The target is a bacterial DUF4258 domain-containing protein, or possibly one domain of it.

Target sequence: MNCATIRFSRHAFERMFERGLSPALIEQSIATAEPIKAYPDDRPYPSVLLLAFHRQTPVHLVVARDPVTENCVVVTVYIPDAKRWHEDFKTRRDQ

Starting antibody Fv, numbered sequentially along each chain: VH: QVQLKESGPDLVQPSQTLSLTCTVSGFSLTDYEVHWVRQPPGKGLEWVGTLGYSGKANYNSALKSRLSISRDTSKNQVFLKLSSLETEDTAMYYCTREGFSLTKIYYELYWGQGTSVTVSS VL: DIQMTQTTSSLSASLGDRVTFSCRASQDVMDQLNWYQQKPDGTVKLLIFYTDYLNSGVPSRFSGSGSGTDYSLTIANLEQEDFATYFCQQTFNSPFTFGSGTKLEIK

This is the structural model for those sequences.
């Protein structure tokens, strides 16, 4: 995913702090992360759920991207819960 | 202690190229973003551009065709070059450092003192 | 580009007063809104980030509020050092634009 700029929402900032994830690591992760779900109706911009790995730990990133300017905002960051995600961390488990 | 200091010529002529240096200390340029911001006399602040963690620059679209921002990480320096100067480029120029410190658990944004640039024939 | 509007160019107030500065964005900036203080000598410092987080070393008499397009900075119990110019900036989408500023003058 290519971003001209990367900004962090207030929520993402707080979650990065909680998880010890630096802005530099997140920027590097966005460039190489695998897109696993799109949210084309998200406001103010369409967003994508990305899967990346930090030292074998899966990380999910929701990134909103302005399709015209390519400016990106990281909306949230979290560690996918194995109870809700299959072992590939790309597929939601049925309930 | 984090410090940023802008330096360069205080008087330049129209059509010339402005070259400014932001010299930093107390941090690594690969861990933080550096912004250039300017303020024309009696006017508001204008974001000029950003040098990201990887050294990739992003520019204000109004200036993009004349603007180059780069760094030398080994010398702790960030550079601004603005070509084809106009009198409207007269301003105080600041560099700032933005980032999060995960070891100290706070947002960090520091401003340099600024350097005055006059574009006049 | 996102325009930031501070319609009031100057405010007059006395020591000990409470003042509020307004800032409006031309679109939702998702709480990514900073406030800065600029002294007459040109020095600038960050006061507030993400709308309402107080920057390290900034007195608790400063506070921020707002959401969407409308944001405010409040100073309670004005002190001599608070007479300066105050700018907002959106940091949501480049170019990261500033408001025109509001000068706080002693009455």
């Amino acid at each position: 995913m290519n971003c001209a700029t990367i900004r962090f929402s207030r929520h993402a900032f707080e979650r990065m702090f909680e998880r010890g994830l630096s802005p530099a690591l997140i920027e590097q992760s966005i460039a190489t992360a695998e897109p696993i779900k799109a949210y084309p109706d998200d406001r103010p911009y369409p967003s994508v759920l990305l899967l990346a790995f930090h030292r074998q730990t899966p990380v999910h990133l929701v990134v909103a991207r302005d399709p015209v300017t390519e400016n990106c905002v990281v909306v949230t960051v979290y560690i996918p819960d194995a109870k809700r995600w299959h072992e590939d961390f790309k597929t939601r488990r049925d309930q | 202690q984090v410090q940023l200091k802008e330096s360069g010529p205080d008087l330049v002529q129209p059509s010339q190229t402005l070259s400014l240096t932001c010299t930093v200390s107390g941090f690594s340029l690969t861990d933080y973003e550096v912004h250039w911001v300017r303020q024309p006399p009696g006017k508001g602040l204008e974001w000029v551009g950003t040098l990201g963690y990887s050294g990739k620059a992003n520019y204000n679209s109004a200036l993009k065709s004349r603007l180059s921002i780069s760094r030398d990480t080994s010398k702790n320096q960030v550079f601004l070059k603005l070509s084809s100067l106009e009198t409207e480029d007269t301003a105080m120029y600041y560099c700032t450092r933005e980032g999060f410190s995960l070891t100290k658990i706070y947002y960090e944004l520091y401003w340099g003192q600024g350097t005055s640039v006059t574009v006049s024939s | 580009d996102i325009q930031m509007t501070q319609t009031t160019s100057s405010l007059s107030a006395s020591l000990g007063d409470r003042v509020t500065f307004s800032c409006r964005a031309s679109q939702d900036v998702m709480d990514q809104l900073n406030w800065y203080q600029q002294k007459p000598d040109g020095t600038v410092k960050l006061l507030i980030f993400y709308t309402d987080y107080l920057n390290s070393g900034v007195p608790s008499r400063f506070s921020g509020s707002g959401s969407g397009t409308d944001y405010s900075l409040t100073i309670a119990n004005l002190e001599q050092e608070d007479f300066a110019t105050y700018f907002c900036q959106q940091t949501f989408n480049s170019p990261f634009t500033f408001g025109s500023g509001t000068k706080l003058e002693i009455k």

Nothing here rests on binding measurements, and every structure and effect is a prediction.

## Mutant 1

What happens with heavy-chain F100Y + I105V, both in CDR-H3?

Prediction: The pair is computed to be strongly unfavorable, and the starting design remains the current lead. Heavy-chain Phe100 normally rests against target Phe8, Phe13, Met16 and Pro23, and Ile105 against target Phe17. A tyrosine hydroxyl may suit that nonpolar patch poorly, but the mutant cannot be placed reliably, and neither mutation is tested alone.

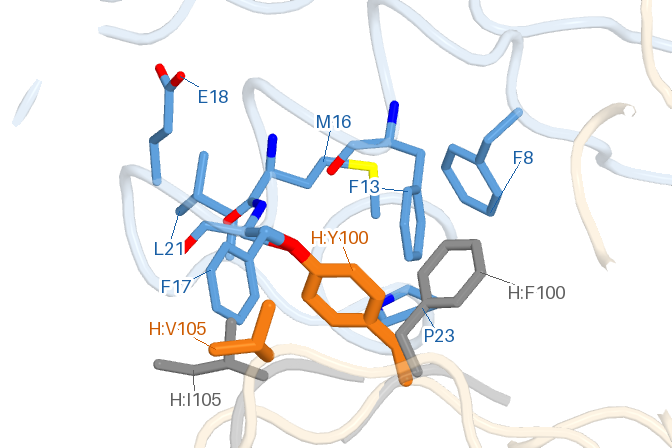
Heavy-chain F100Y + I105V, with old side chains gray, new ones orange and target residues, including Phe13, Phe17 and Pro23, blue. In every panel, a dashed line is a polar contact in that particular model; some don't hold up in repeat predictions, and the text doesn't count them.

## Mutant 2

Does heavy-chain T30V, in CDR-H1, make a difference?

Prediction: Binding is predicted to be essentially unchanged, so the mutation is not kept. Threonine and valine are similar in shape, and each only grazes target Ala24. Replacing a hydroxyl with a methyl probably matters little at the rim of the interface.

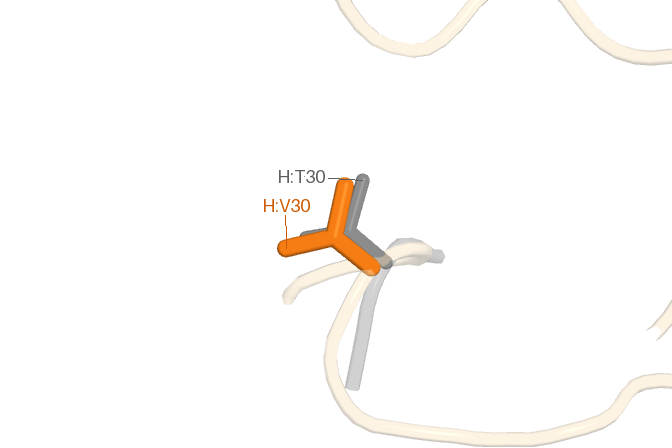
Heavy-chain T30V, with no target residue near enough to draw.

## Mutant 3

How does light-chain N93D + F96W fare in CDR-L3?

Prediction: This mutant is predicted to bind far worse. In the current lead, light-chain Asn93 hydrogen-bonds to target Tyr45 and Asn71, while Phe96 lies against target Arg7. Aspartate cannot donate hydrogen bonds as asparagine does, and tryptophan needs more room. Either could be responsible, since no dependable pose emerges.

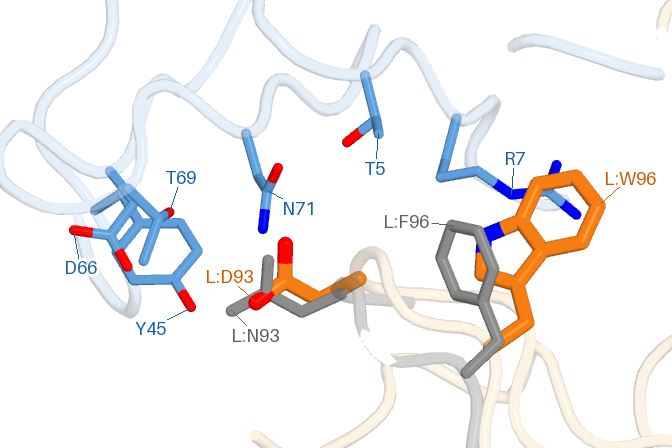
Light-chain N93D + F96W, laid onto the earlier pose with target Arg7, Tyr45, Asp66 and Asn71.

## Mutant 4

What if heavy-chain I105V is paired with light-chain F49L, a framework mutation?

Prediction: The calculation strongly disfavors the combination, and it is dropped. Heavy-chain Ile105 and light-chain Phe49 touch target Phe17 and Phe13, respectively. Leucine may be a poor substitute for a flat ring against Phe13, although the uncertain pose leaves the cause open.

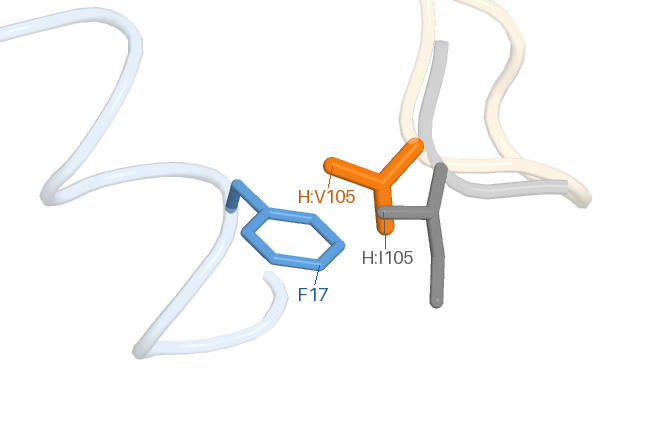
Heavy-chain I105V, laid onto the earlier pose beside target Phe17.

## Mutant 5

What follows from light-chain N55Q + S94A, in CDR-L2 and CDR-L3?

Prediction: The pair is predicted to improve binding and becomes the current lead. Light-chain position 55 makes no consistent target contact with either side chain. Light-chain Ala94 gives up serine's side-chain hydrogen bond to target Asn71 but retains the backbone one. Elsewhere, heavy-chain Asn58 gains a hydrogen bond to the backbone of target Ala4. The serine hydroxyl appears dispensable, but neither mutation can take the credit alone.

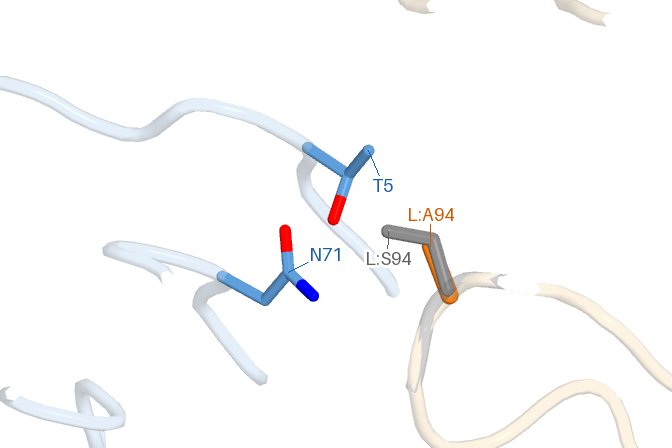
Light-chain S94A with target Thr5 and Asn71.

## Mutant 6

What is the effect of heavy-chain E98D + light-chain T91S, one in each CDR3?

Prediction: Binding is predicted to be severely impaired. Both original residues engage target Arg7, heavy-chain Glu98 through a salt bridge and light-chain Thr91 through its backbone. Aspartate preserves the charge with a shorter reach, while serine lacks a methyl that may steady the loop. With no trustworthy pose, both explanations remain conjecture.

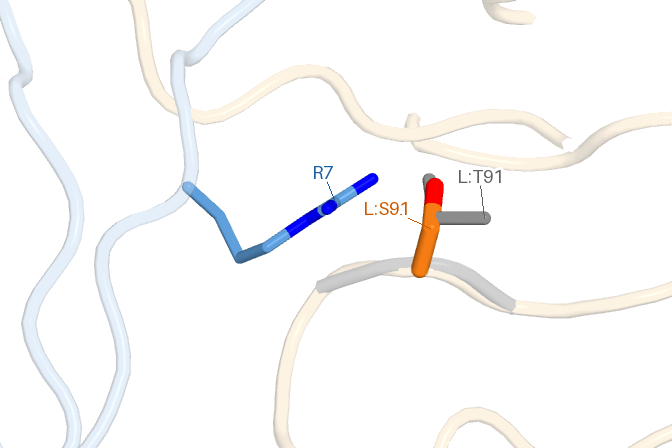
Light-chain T91S, laid onto the earlier pose near target Arg7.

## Mutant 7

Where does heavy-chain F100Y + light-chain A94L lead?

Prediction: It is predicted to bind much worse than the current lead. There, heavy-chain Phe100 contacts target Phe13 and Pro23, and the light-chain Ala94 backbone bonds to target Asn71. The mutant has no well-defined pose. Tyrosine has now appeared in two disfavored pairs, which casts suspicion on its hydroxyl, but leucine could also crowd CDR-L3.

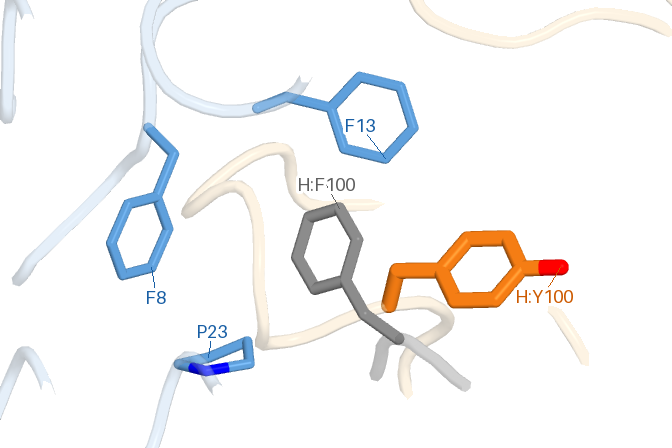
Heavy-chain F100Y, laid onto the earlier pose among target Phe8, Phe13 and Pro23.

## Mutant 8

How about heavy-chain F100L + light-chain N93D?

Prediction: This pairing is computed to be highly unfavorable, with no reliable placement on the target. Branched leucine may fit target Phe13 and Pro23 less well than heavy-chain Phe100 does. However, N93D also appeared in mutant 3, so disturbing the light-chain hydrogen bonds to target Tyr45 and Asn71 is an equally plausible cause.

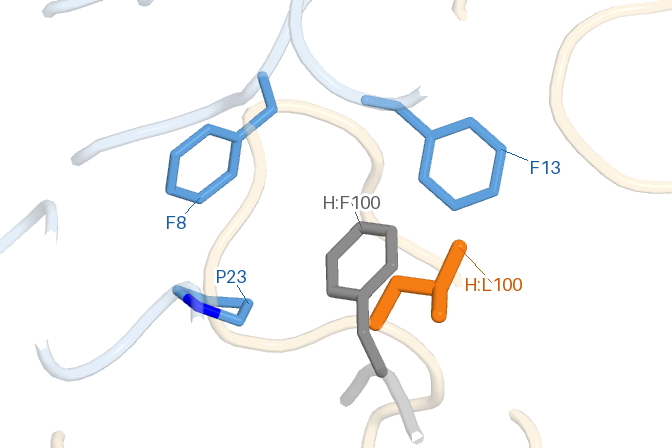
Heavy-chain F100L, laid onto the earlier pose with target Phe8, Phe13 and Pro23.

## Mutant 9

What does light-chain D52W do on its own in CDR-L2?

Prediction: It is strongly disfavored by the calculation. Light-chain Asp52 forms a salt bridge with target Arg10, and the tryptophan mutant settles into no convincing pose. Tryptophan can stack against arginine, but here that apparently cannot replace a compact, negatively charged partner.

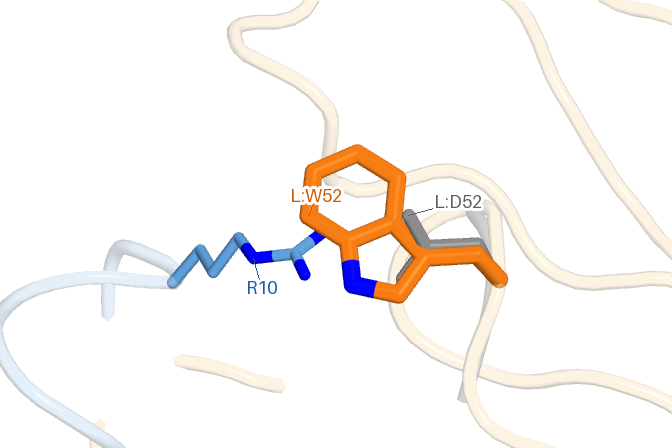
Light-chain D52W, laid onto the earlier pose next to target Arg10.

## Mutant 10

How does the complex respond to heavy-chain N58M + light-chain F92G?

Prediction: The mutations are predicted to impair binding greatly, and the pose becomes uncertain. Heavy-chain Asn58, in CDR-H2, contacts target Thr5 and bonds to the Ala4 backbone, a bond that methionine is ill-equipped to make. Light-chain Phe92 covers target Pro44, Tyr45 and Val73. Glycine removes that ring and may loosen CDR-L3, so either loss could matter.

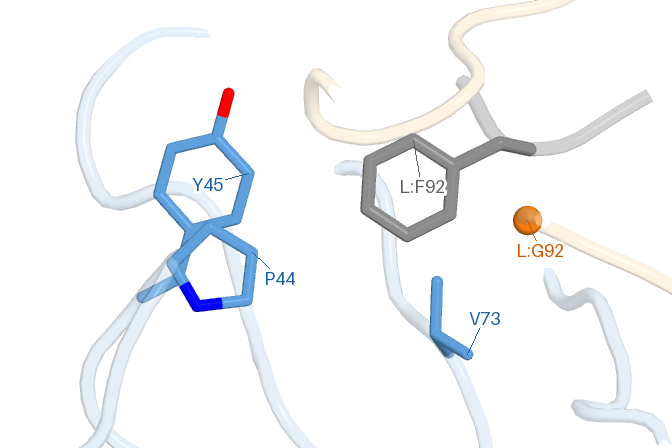
Light-chain F92G with target Pro44, Tyr45 and Val73.

## Mutant 11

What should we expect from light-chain Y50K + T91I?

Prediction: The mutant is predicted to bind far worse and cannot be positioned with confidence. Light-chain Tyr50, in CDR-L2, lies across target Phe8, Ser9, Arg10 and Phe13, hydrogen-bonding to the Phe8 backbone and, through its own backbone, to Arg10. Lysine would trade that ring for a positive charge near arginine. Isoleucine might separately disturb the backbone bond from light-chain position 91 to target Arg7.

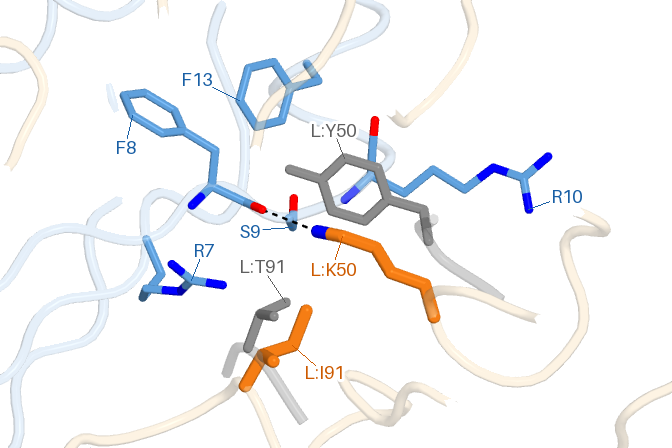
Light-chain Y50K + T91I with target Arg7, Phe8, Ser9, Arg10 and Phe13.

## Mutant 12

What comes of heavy-chain N58W + light-chain F92V?

Prediction: The calculation disfavors this pair by a wide margin. Tryptophan may be too bulky where heavy-chain Asn58 meets target Ala4 and Thr5, and valine too short to span target Pro44, Tyr45 and Val73. As in mutant 10, both positions change together and no clear pose results, so their effects cannot be separated.

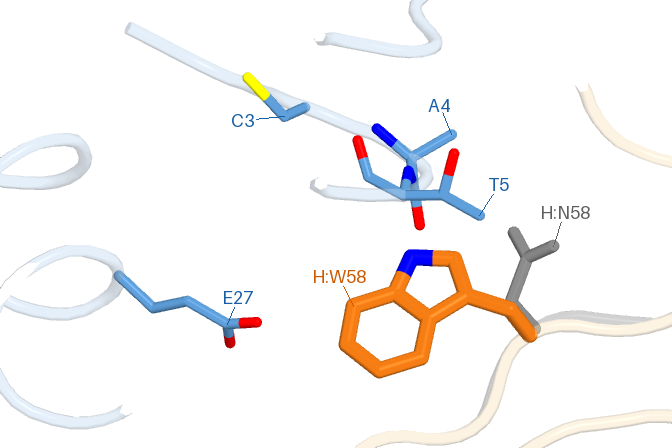
Heavy-chain N58W, laid onto the earlier pose with target Cys3, Ala4, Thr5 and Glu27.

## Mutant 13

How does heavy-chain E98L + light-chain Y50W compare with the current lead?

Prediction: It is computed to be much less favorable. Leucine cannot form the heavy-chain salt bridge to target Arg7. Light-chain tryptophan stays aromatic but lacks the hydroxyl that tyrosine offers the target Phe8 backbone. Both polar links are probably at risk, though the pose is too doubtful to tell.

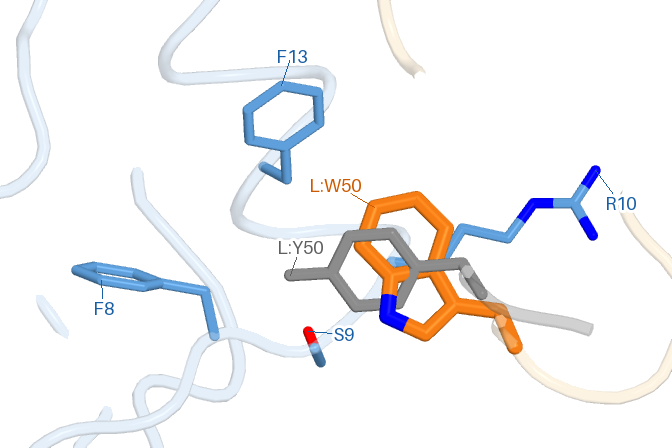
Light-chain Y50W with target Phe8, Ser9, Arg10 and Phe13.

## Mutant 14

And if light-chain Y50W is joined by heavy-chain E98Q instead?

Prediction: This too is predicted to bind far worse. Heavy-chain Gln98 loses the salt bridge and hardly reaches target Arg7. Light-chain Trp50 retains its backbone bond to target Arg10 and its packing against Arg10 and Phe13, but loses Phe8 and Ser9. Light-chain Phe96 also loses contact with target Thr5. Similar shapes seem insufficient without the original charge and hydroxyl, though their separate contributions are unknown.

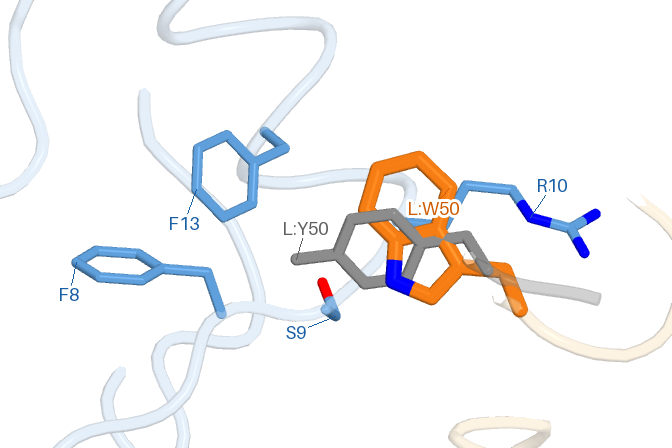
Light-chain Y50W beside target Phe8, Ser9, Arg10 and Phe13.

## Mutant 15

What does heavy-chain I105A change in CDR-H3?

Prediction: The mutation is favored by the calculation and joins the current lead. Heavy-chain Ala105 only brushes target Phe17, against which isoleucine packed. Heavy-chain Phe100 now contacts Phe17, and Leu102 gains contact with target Gly20, suggesting that the smaller side chain lets its neighbors settle closer. This also cautions against blaming reduced size at position 105 for mutants 1 and 4, where valine came with another mutation.

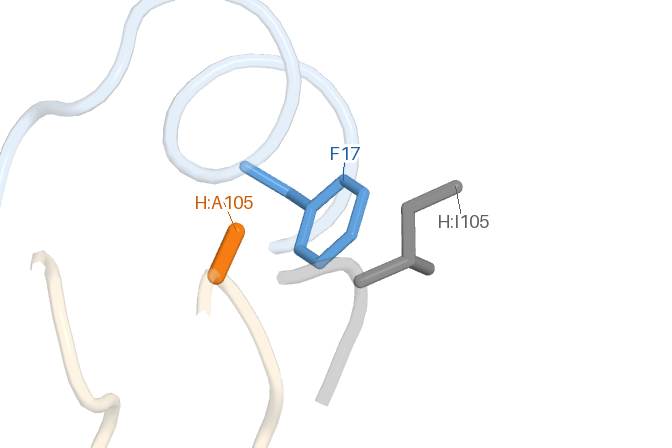
Heavy-chain I105A near target Phe17, with the old binder laid onto the new pose.

## Mutant 16

What about heavy-chain Y106D + Y107L, further along CDR-H3?

Prediction: This mutant is predicted to bind better, and both mutations enter the current lead. Heavy-chain Tyr106 only skimmed target Phe17, and Asp106 similarly skims target Phe13. Heavy-chain Leu107 gives up tyrosine's packing against Phe13. Meanwhile, heavy-chain Phe100 trades target Phe17 for Phe8, and light-chain Met30 gains contact with target Pro44. The new side chains add little direct contact, so the pair may help by reshaping the loop.

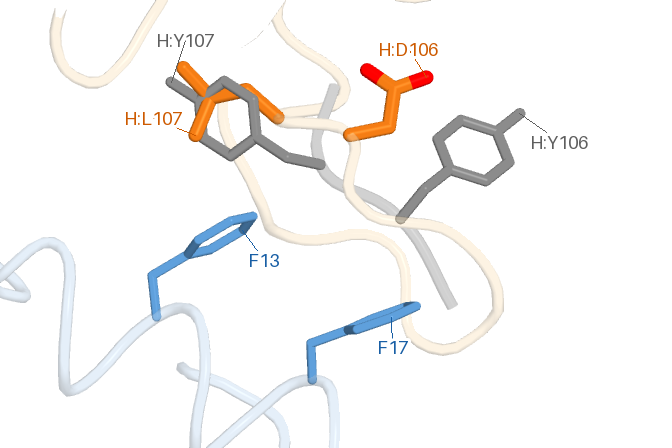
Heavy-chain Y106D + Y107L with target Phe13 and Phe17.

## Mutant 17

How does heavy-chain F100M fare by itself?

Prediction: It is computed to bind about as well as the current lead, which stays in place. Heavy-chain Met100 preserves contact with target Phe13, Met16 and Pro23 while losing Phe8. A flexible nonpolar side chain can apparently serve this patch, so an aromatic ring seems optional.

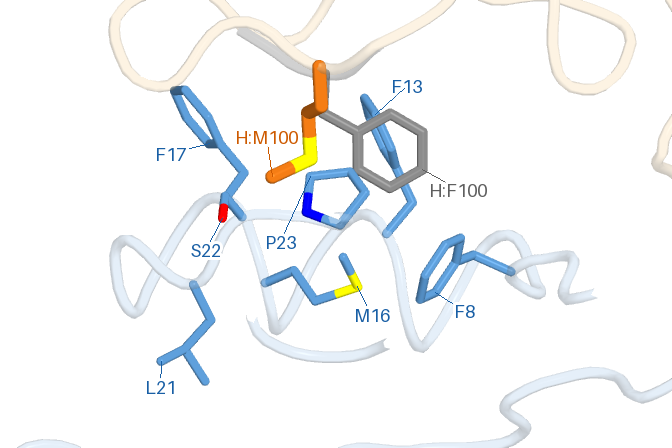
Heavy-chain F100M among target Phe8, Phe13, Met16, Phe17 and Pro23.

## Mutant 18

What happens with light-chain D52I?

Prediction: The mutation is predicted to impair binding sharply and is not adopted. Light-chain Ile52 packs against target Arg10 where aspartate formed a salt bridge. Light-chain Asp31 picks up a salt bridge to Arg10, apparently without making up the loss. Together with D52W, this suggests that position 52 needs its negative charge.

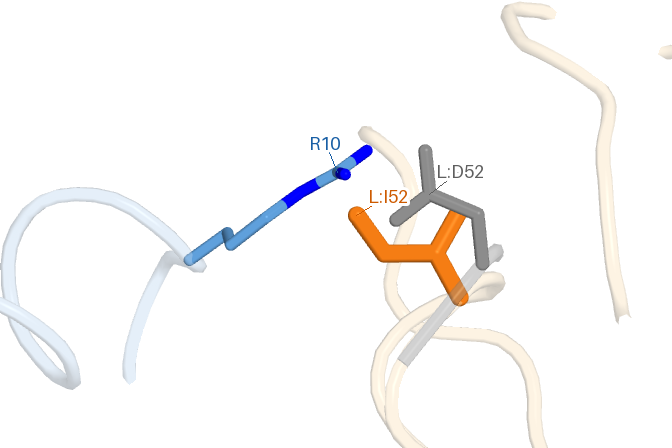
Light-chain D52I beside target Arg10.

## What the target wants

The best design is mutant 16, predicted to bind far better than the start, with a confidently modelled interface. It carries heavy-chain I105A + Y106D + Y107L and light-chain N55Q + S94A.

Final sequence: VH: QVQLKESGPDLVQPSQTLSLTCTVSGFSLTDYEVHWVRQPPGKGLEWVGTLGYSGKANYNSALKSRLSISRDTSKNQVFLKLSSLETEDTAMYYCTREGFSLTKADLELYWGQGTSVTVSS VL: DIQMTQTTSSLSASLGDRVTFSCRASQDVMDQLNWYQQKPDGTVKLLIFYTDYLQSGVPSRFSGSGSGTDYSLTIANLEQEDFATYFCQQTFNAPFTFGSGTKLEIK

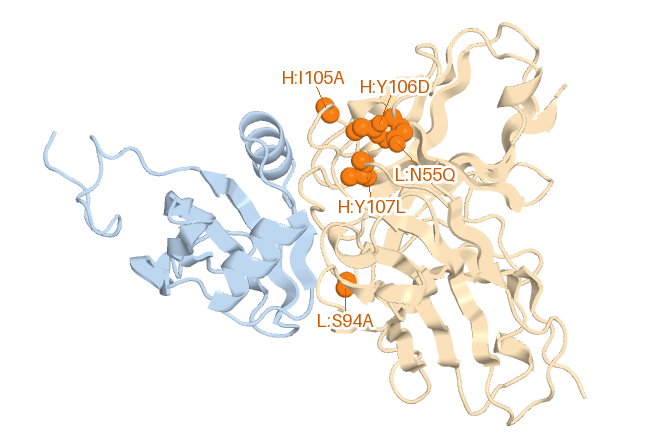
The final complex, with the target pale blue, the binder pale orange and the side chains that differ from the start as orange spheres.

The predictions favor acidic partners for the target's arginines: heavy-chain Glu33 and Glu98 for Arg7, and light-chain Asp52 for Arg10. Asp52 has the clearest support, because its nonpolar replacements are tested alone. Glu33 is untested and also sits near the like-charged target Glu27.

For the nonpolar patch around target Phe13, Met16 and Pro23, the calculations favor phenylalanine or methionine at heavy-chain position 100. They also favor retaining light-chain Tyr50 along target Phe8 to Arg10, Phe92 over target Pro44, Tyr45 and Val73, and Asn93 for hydrogen bonds to target Tyr45, Asp66 and Asn71, although this evidence comes from paired mutations. Heavy-chain Tyr53 and light-chain Tyr53 provide further aromatic packing, untested here.

The predicted gains come largely with smaller side chains at heavy-chain positions 105 to 107 and light-chain position 94, beside the main contacts. The predictions favor trimming there, while avoiding mutations that remove the salt bridges, the light-chain aromatic contacts or the hydrogen bonds from Asn93.